# Nanobody mutations against a DUF7673 domain protein

How does a binder cover exposed aromatic rings when charged side chains lie all around them? This site, on a DUF7673 domain-containing protein from Pseudomonadota, mixes tryptophan and tyrosine with arginines and many carboxylates, groups that are costly to remove from water without a polar partner. All structures and binding changes described here are computed predictions, not observations.

Target sequence: MIPGTSATTPPQRRPVILHVSFDEAGAAIGRLLAIAMPPTRAAETGASWKVADFLLAWWNGDECGHFPIIHLCNVDAVIAEDMLTIMAYLAQESTTYADAWGYRDAMGDLWVRYRGDPAEAV

Starting nanobody (VHH): EVQLVESGGGVVQPGRSLRLSCAASGFTLSDFSMHWVRQAPGKGLEWIGNIKTKGSTNYNPSLKSLVTISRDDSTNTLYLQMNSLRAEDTAIYYCAREKYPTPNPDSITFKSWGKGTLVTVSS

Backbone model:
């Protein structure tokens, strides 16, 4: 044993991926959908826009845009926790579409509101 | 109002090529995933392929070597190039607009359809 180096155990990798159930992920998505889709456009906040960016990036980032990771510190902690819950679920599962929770049409409506052709929003 | 109008159909001899057009109005064609679908007499709908908003294409594997989908953003027109036509390619050909860009290929929903253009392959 080499003194000072082989007597100390290196810090173990702390697991950071929480175990997240299908139902927990679905509930998190649902809560975020409610924030991004308030009853009126006038009720949208800076959080609504950041949550929409997150959900669309999760749903179809190649077609629907990106979510800057720094925005995690620009939303309320409970919103950030829901975002992390969804990401933790994604890290455990290879493919789960919004359809699996019944959110297919809700995600389409989100896309229309935040990304769709403004001429079609009438 | 959203409209899709197919054209370029008609009677062609086997082995020939044909290009179909789909004129779009009321929306910007490149903002949506666009599809070609056909229906042979007495048969169900058969998906031919699509072109996504960024221009990538996907094709029905059974038709992949025979068809090419393209679009012209300056004229807001979608195209289907068909080569080496056979009698079994006789069908009404439709263009269709995807409702929204779903990532799940098994749940694609079409919001708008054209009226179709008939292609008859016969000598």
């Amino acid at each position: 044993m080499i003194p000072g180096t082989s007597a100390t155990t290196p810090p173990q990798r702390r697991p950071v991926i929480l175990h997240v159930s299908f139902d927990e992920a679905g509930a998190a998505i649902g809560r975020l959908l409610a924030i991004a889709m308030p009853p009126t456009r006038a009720a949208e906040t800076g959080a609504s826009w950041k949550v929409a960016d997150f959900l669309l990036a999760w749903w179809n980032g190649d077609e629907c845009g990106h979510f800057p990771i720094i925005h995690l510190c620009n939303v309320d902690a409970v919103i950030a926790e829901d975002m992390l819950t969804i990401m933790a679920y994604l890290a455990q599962e290879s493919t789960t579409y919004a359809d699996a929770w019944g959110y297919r049409d809700a995600m389409g409506d989100l896309w229309v509101r935040y990304r769709g052709d403004p001429a079609e929003a009438v | 109002e959203v409209q899709l109008v197919e054209s370029g159909g008609g009677v062609v001899q086997p082995g020939r090529s044909l290009r179909l057009s789909c004129a779009a109005s009321g929306f910007t064609l490149s903002d949506f995933s666009m599809h070609w679908v056909r229906q042979a007499p007495g048969k169900g709908l058969e998906w031919i392929g699509n072109i996504k908003t960024k221009g990538s294409t996907n094709y029905n594997p059974s038709l992949k070597s025979l068809v090419t989908i393209s679009r012209d953003d300056s004229t807001n027109t979608l195209y289907l190039q068909m080569n080496s036509l056979r009698a079994e390619d006789t069908a009404i050909y439709y263009c269709a607009r995807e409702k929204y860009p779903t990532p799940n290929p098994d749940s694609i929903t079409f919001k708008s359809w054209g009226k179709g253009t008939l292609v008859t392959v016969s000598s």

Numbering is sequential along each chain and follows no antibody scheme. Every mutation is in the binder, and each design is compared with the parent sequence, the best one up to that point.

## 1. Tyr100→Trp/Pro101→Ala

Could you tell me whether Tyr100→Trp/Pro101→Ala improves affinity? No, predicted affinity drops.

In the parent's CDR3 loop, Tyr100 lies against target Trp59, Gly108 and Trp111 and hydrogen-bonds to Asp105. Pro101 touches target Trp59, Cys64 and Trp111, with a backbone hydrogen bond to Asn60. The variant cannot be placed reliably, and either the bulkier indole or the loss of proline's ring could be responsible.

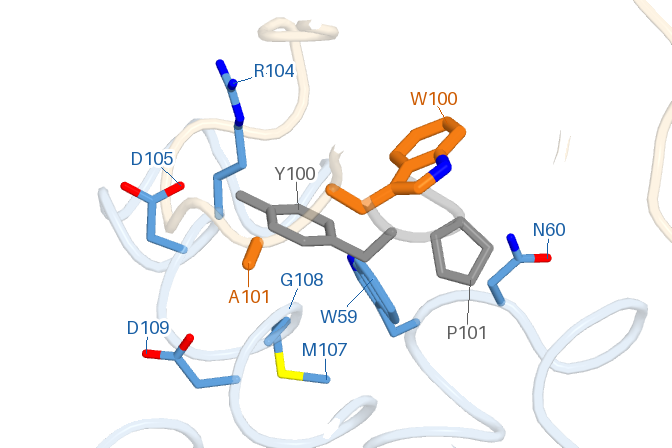
Tyr100→Trp/Pro101→Ala overlaid on the parent's pose, with old side chains gray, new ones orange, and target residues including Trp59, Asn60 and Asp105 blue. Dashes in these pictures mark polar contacts in a single prediction; the text counts only contacts that most of the models share.

## 2. Asp31→Arg

Is binding diminished in the Asp31→Arg variant? No, it is predicted to be enhanced, and this design becomes the parent sequence.

Asp31, in CDR1, only grazes target Trp111. Arginine forms a salt bridge with target Asp117 and hydrogen-bonds to the backbone of Arg115 and Gly116. Binder Val2 and Thr28 also gain contacts, with target Glu120 and Asp117 respectively. Longer reach and the removal of a negative charge probably both suit this acidic loop.

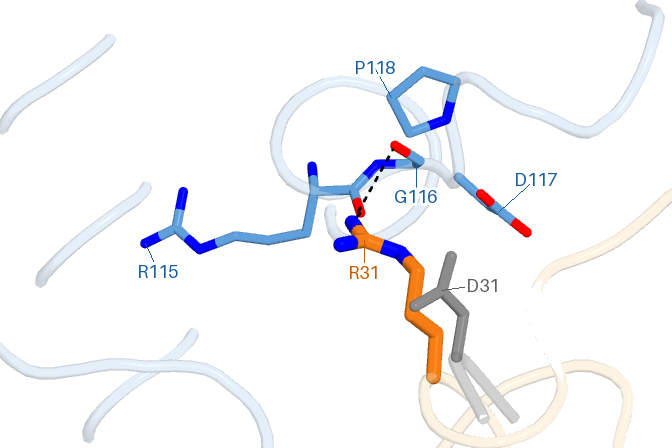
Asp31→Arg beside target Arg115, Gly116, Asp117 and Pro118.

## 3. Ser107→Glu/Ile108→Pro

Consider Ser107→Glu/Ile108→Pro. Does it raise, lower or preserve binding? It lowers predicted binding sharply.

In CDR3, Ser107 hydrogen-bonds to target Asp99 and Arg104, while Ile108 only brushes that arginine. No dependable bound structure emerges for the variant. Glutamate may repel target Asp99, and proline may distort the neighboring backbone.

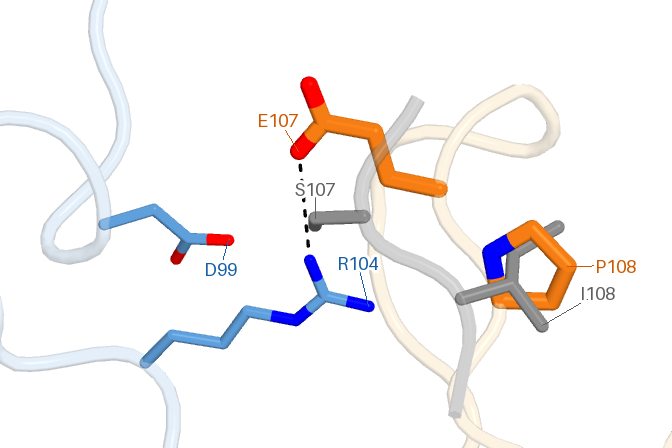
Ser107→Glu/Ile108→Pro near target Asp99 and Arg104.

## 4. Pro101→Ile/Pro105→Met

What is your best estimate of how Pro101→Ile/Pro105→Met affects binding? It weakens it greatly, by the computed estimate.

Pro101 sits against target Trp59 and Trp111, whereas Pro105 hardly meets target Tyr97. Proline restricts backbone motion, so replacing both may loosen CDR3, although the new contacts are too uncertain to describe.

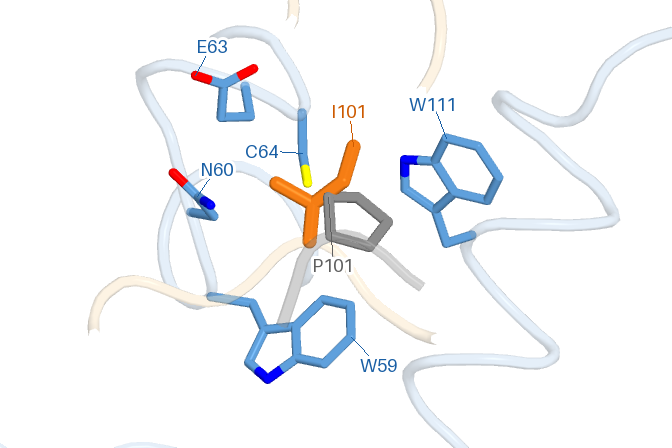
Pro101→Ile among target Trp59, Asn60, Cys64 and Trp111.

## 5. Lys99→Ala/Tyr100→Arg

True or false: Lys99→Ala/Tyr100→Arg binds less well than the parent sequence? True, it is predicted to bind far less well.

Lys99 of CDR3 makes only glancing contact with target Trp111. In this parent, Tyr100 rests on target Gly108 and Val112 and hydrogen-bonds to Asp109. The variant's position is unresolved, but flexible, charged arginine plausibly covers this helix surface less well than an aromatic ring.

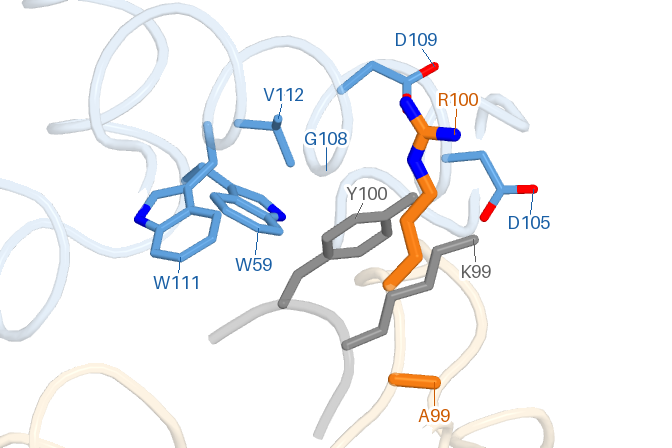
Lys99→Ala/Tyr100→Arg overlaid on the parent's pose, near target Gly108, Asp109, Trp111 and Val112.

## 6. Lys54→Asn/Ser107→Asp

Would you tell me whether Lys54→Asn/Ser107→Asp improves affinity? No, computed affinity falls.

Position 54, in CDR2, scarcely reaches target Asp62 with either side chain. Asp107 trades serine's hydrogen bonds for a salt bridge to target Arg104, but sits close to target Asp99, and binder Asn104 loses its packing against that aspartate. Repulsion between the carboxylates may outweigh the new bridge.

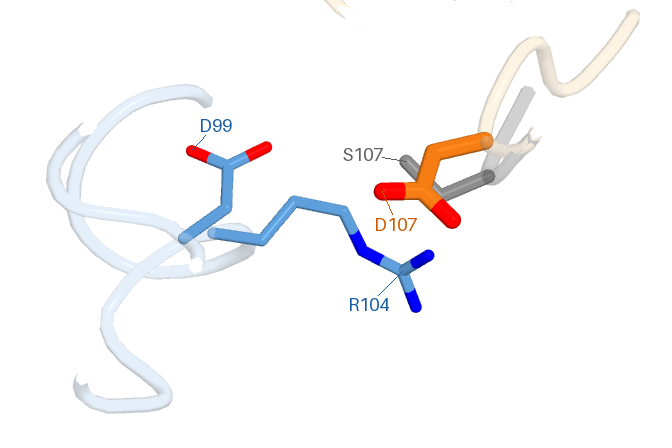
Ser107→Asp beside target Asp99 and Arg104.

## 7. Phe32→Tyr

Does Phe32→Tyr diminish binding? No, predicted binding is about the same, and the parent sequence stays.

Either ring at this CDR1 position lies against target Trp111 and Asp117. Tyrosine adds a hydrogen bond to target Glu120, but binder Lys111 loses its salt bridge to that residue, so the effects may cancel.

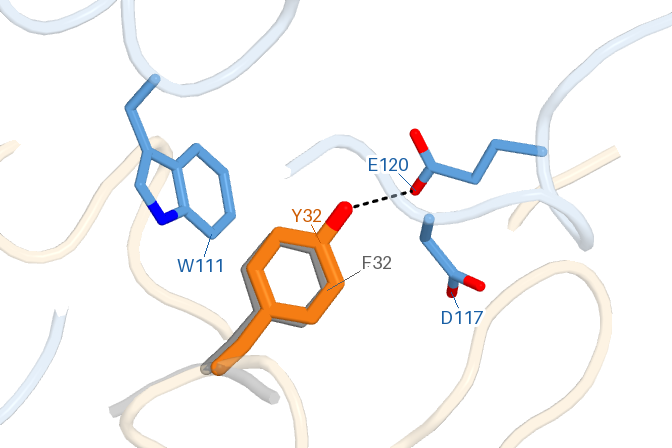
Phe32→Tyr with target Trp111, Asp117 and Glu120.

## 8. Arg97→Asn

Take Arg97→Asn. Does it raise, lower or preserve binding? It roughly preserves modelled binding and is not carried forward.

Arg97, at the base of CDR3, forms a salt bridge with target Glu120. The shorter asparagine finds no lasting partner, and binder Phe32 loses contact with target Asp117. These losses cost surprisingly little, perhaps because water readily solvates the freed carboxylates.

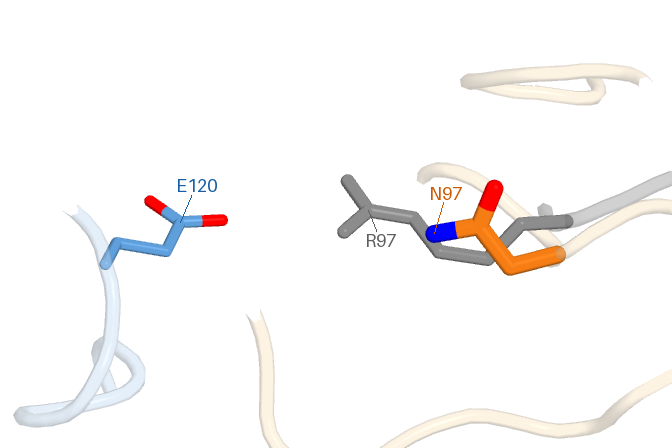
Arg97→Asn near target Glu120.

## 9. Lys52→Arg/Asn104→Ile

Would you estimate that Lys52→Arg/Asn104→Ile strengthens, weakens or preserves binding? It weakens it severely, by this prediction.

Lys52 of CDR2 leans on target Glu63. Asn104 of CDR3 fits against target Tyr97 and Asp99, hydrogen-bonding to the latter. Isoleucine's side chain cannot make that bond, but with no trustworthy structure for the variant, the bulkier Arg52 remains a suspect too.

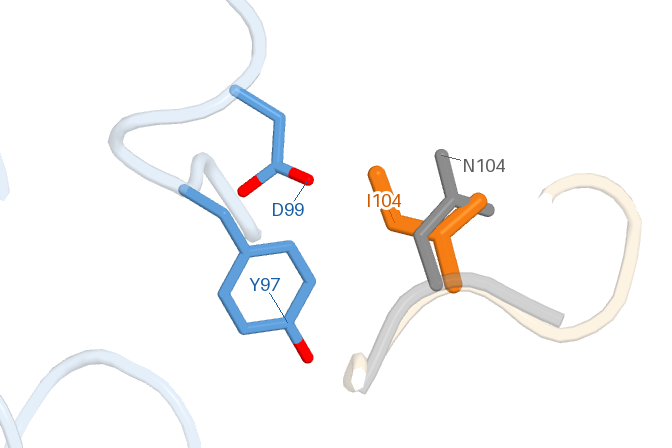
Asn104→Ile beside target Tyr97 and Asp99.

## 10. Tyr100→Lys/Pro105→Ala

True or false: Tyr100→Lys/Pro105→Ala no longer binds as well as the parent sequence? True, it is expected to bind much more weakly.

Lysine removes the ring covering target Gly108 and Val112, while alanine replaces a proline that skims target Tyr97. The new arrangement is uncertain, but the result echoes design 5 and suggests that positive charge cannot replace packing at position 100.

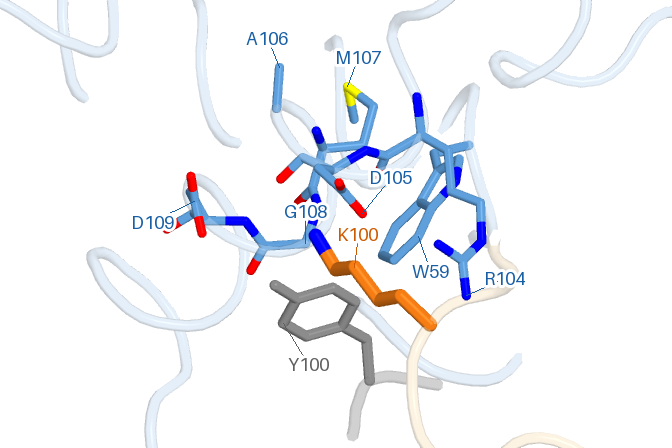
Tyr100→Lys overlaid on the parent's pose, near target Trp59, Asp105, Gly108 and Asp109.

## 11. Tyr100→His/Asn104→Trp

May I ask whether Tyr100→His/Asn104→Trp improves affinity? No, predicted affinity drops steeply.

Histidine offers target Gly108 and Val112 a smaller, more polar ring. Tryptophan may crowd target Tyr97 and Asp99, where asparagine fits and makes a hydrogen bond. The variant has no convincing placement, and the two effects cannot be separated.

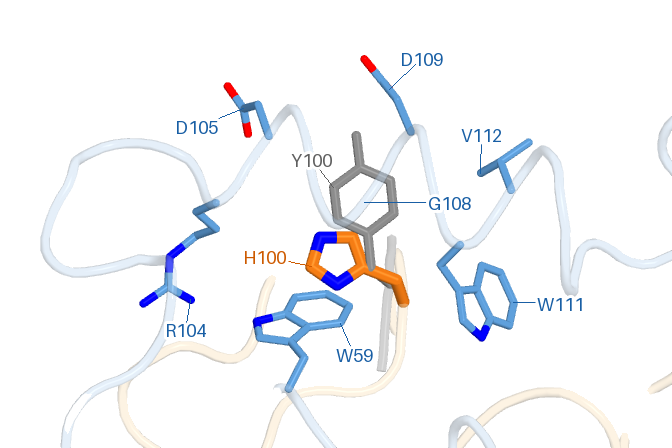
Tyr100→His near target Trp59, Gly108, Asp109 and Val112.

## 12. Pro101→Trp

Is binding diminished in the Pro101→Trp variant? Yes, modelled binding is greatly diminished.

Here the loss traces to position 101 alone. Proline nestles among target Trp59, Cys64 and Trp111 while its backbone bonds to Asn60. Tryptophan's contacts cannot be assigned, but it is probably too large for that space and unable to hold the same backbone shape.

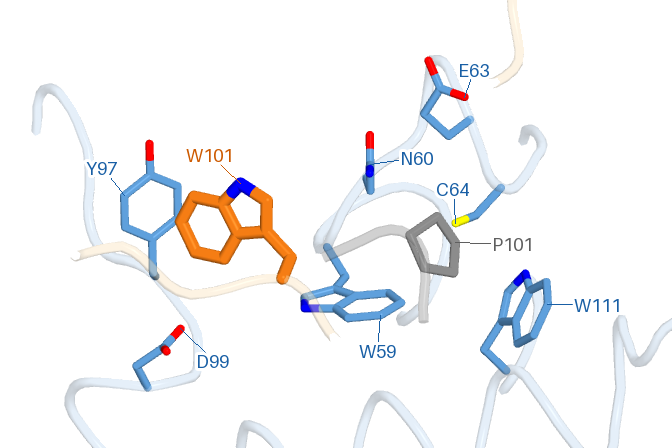
Pro101→Trp overlaid on the parent's pose, among target Trp59, Asn60, Cys64 and Trp111.

## 13. Phe27→Trp/Pro103→Asn

Consider Phe27→Trp/Pro103→Asn. Does binding rise, fall or hold? Predicted binding falls a long way.

Phe27 of CDR1 is only marginally in touch with target Asp117 and Glu120, whereas Pro103 of CDR3 presses against target Trp59, Asn60 and Tyr97. Proline pairs well with aromatic faces, so its replacement by a polar amide seems the likelier cause, though no reliable structure confirms this.

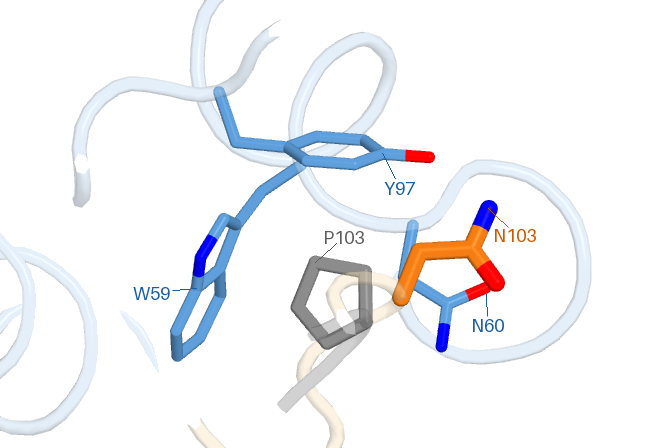
Pro103→Asn with target Trp59, Asn60 and Tyr97.

## 14. Lys52→Phe

By your best estimate, does Lys52→Phe strengthen, weaken or preserve binding? It weakens it, according to the computation.

Both side chains lie against target Glu63, so the contacts alone do not explain the drop. Lysine's positive charge may simply suit that acidic neighborhood better.

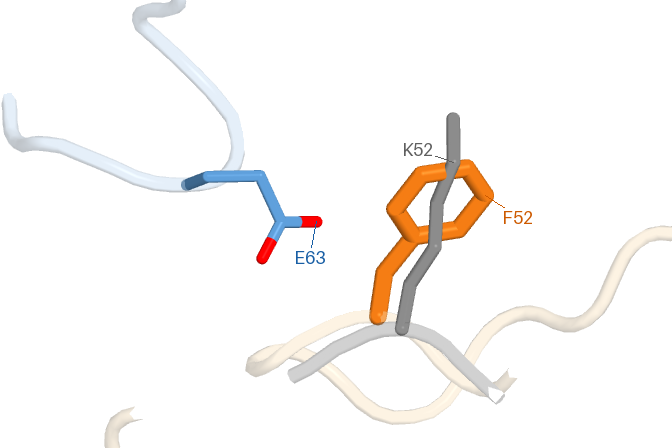
Lys52→Phe beside target Glu63.

## 15. Lys54→Thr/Tyr100→Phe

True or false: Lys54→Thr/Tyr100→Phe binds less well than the parent sequence? False, it is predicted to bind better, and both mutations carry forward.

Position 54 stays peripheral, with threonine brushing target Asp62 and Glu63. Lacking the hydroxyl, Phe100 gives up the hydrogen bond to target Asp109 and the contact with Val112, and settles against target Trp59, Arg104, Gly108 and Trp111. Better burial of the ring is a plausible explanation, although Thr54 may contribute.

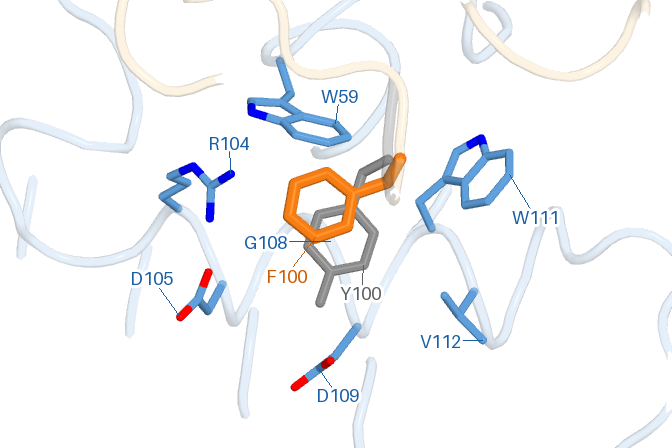
Tyr100→Phe among target Trp59, Arg104, Gly108 and Trp111.

## 16. Arg31→Tyr/Thr109→Glu

Could you say whether Arg31→Tyr/Thr109→Glu improves affinity? Yes, predicted affinity improves, and this design becomes the parent sequence.

Tyr31 exchanges arginine's salt bridge and hydrogen bonds for packing along target Gly116, Asp117 and Pro118. In CDR3, Glu109 replaces threonine's hydrogen bond to target Arg104 with a salt bridge, though it approaches the like charge of target Asp105. Either mutation, or both, could supply the gain.

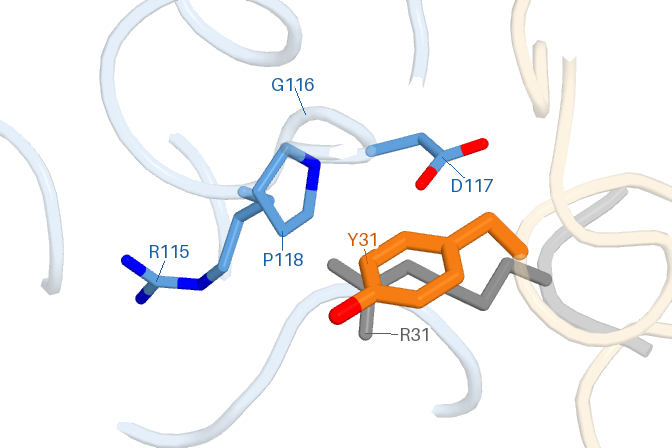
Arg31→Tyr beside target Arg115, Gly116, Asp117 and Pro118.

## 17. Phe32→Tyr

Does Phe32→Tyr diminish binding now that its neighbor is Tyr31? No, computed binding is essentially unchanged, and Phe32 stays.

Tyrosine keeps the contact with target Trp111 and gains a hydrogen bond to Glu120, but no longer rests on Asp117. As in design 7, the trade appears even.

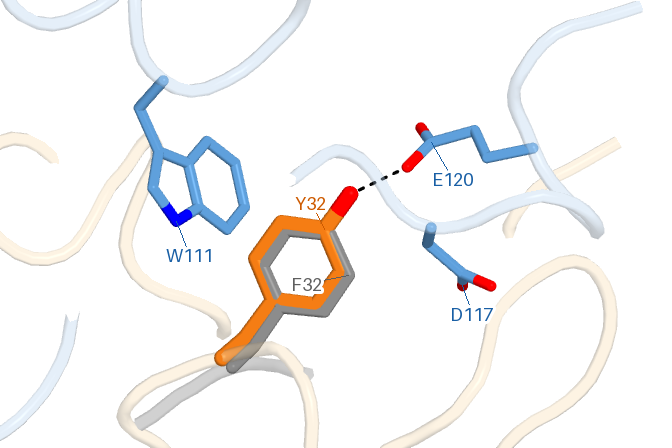
Phe32→Tyr near target Trp111, Asp117 and Glu120.

## Which design ranks highest?

Design 16 does, differing from the start by Asp31→Tyr/Lys54→Thr/Tyr100→Phe/Thr109→Glu. It is predicted to bind far better than the starting nanobody, with moderate confidence in the modelled interface.

Its sequence: EVQLVESGGGVVQPGRSLRLSCAASGFTLSYFSMHWVRQAPGKGLEWIGNIKTTGSTNYNPSLKSLVTISRDDSTNTLYLQMNSLRAEDTAIYYCAREKFPTPNPDSIEFKSWGKGTLVTVSS

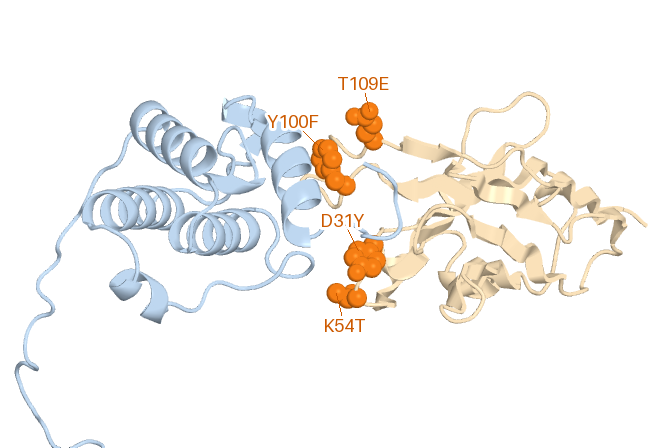
The whole final complex, with the target pale blue, the binder pale orange, and side chains that differ from the start as orange spheres.

## What does this target want from a binder?

The predictions favor a compact, nonpolar CDR3 core, with Phe100, Pro101 and Pro103 covering target Trp59, Tyr97 and Trp111. Beside it they favor small, neutral hydrogen-bonding residues, Asn104 and Ser107, facing target Asp99 and Arg104. Binder Glu109 can pair with that arginine.

In CDR1, they favor a large side chain at 31, arginine or tyrosine, that reaches the loop around target Asp117. Position 32 accepts phenylalanine or tyrosine. In CDR2, Lys52 and Thr53 meet target Glu63, while the salt bridge from binder Arg97 appears dispensable.

The predictions argue against tryptophan at 101 and phenylalanine at 52. Less directly, because the evidence comes from paired mutations, they disfavor positive charge at 100, bulky hydrophobic residues at 104, acids at 107 and replacement of the CDR3 prolines.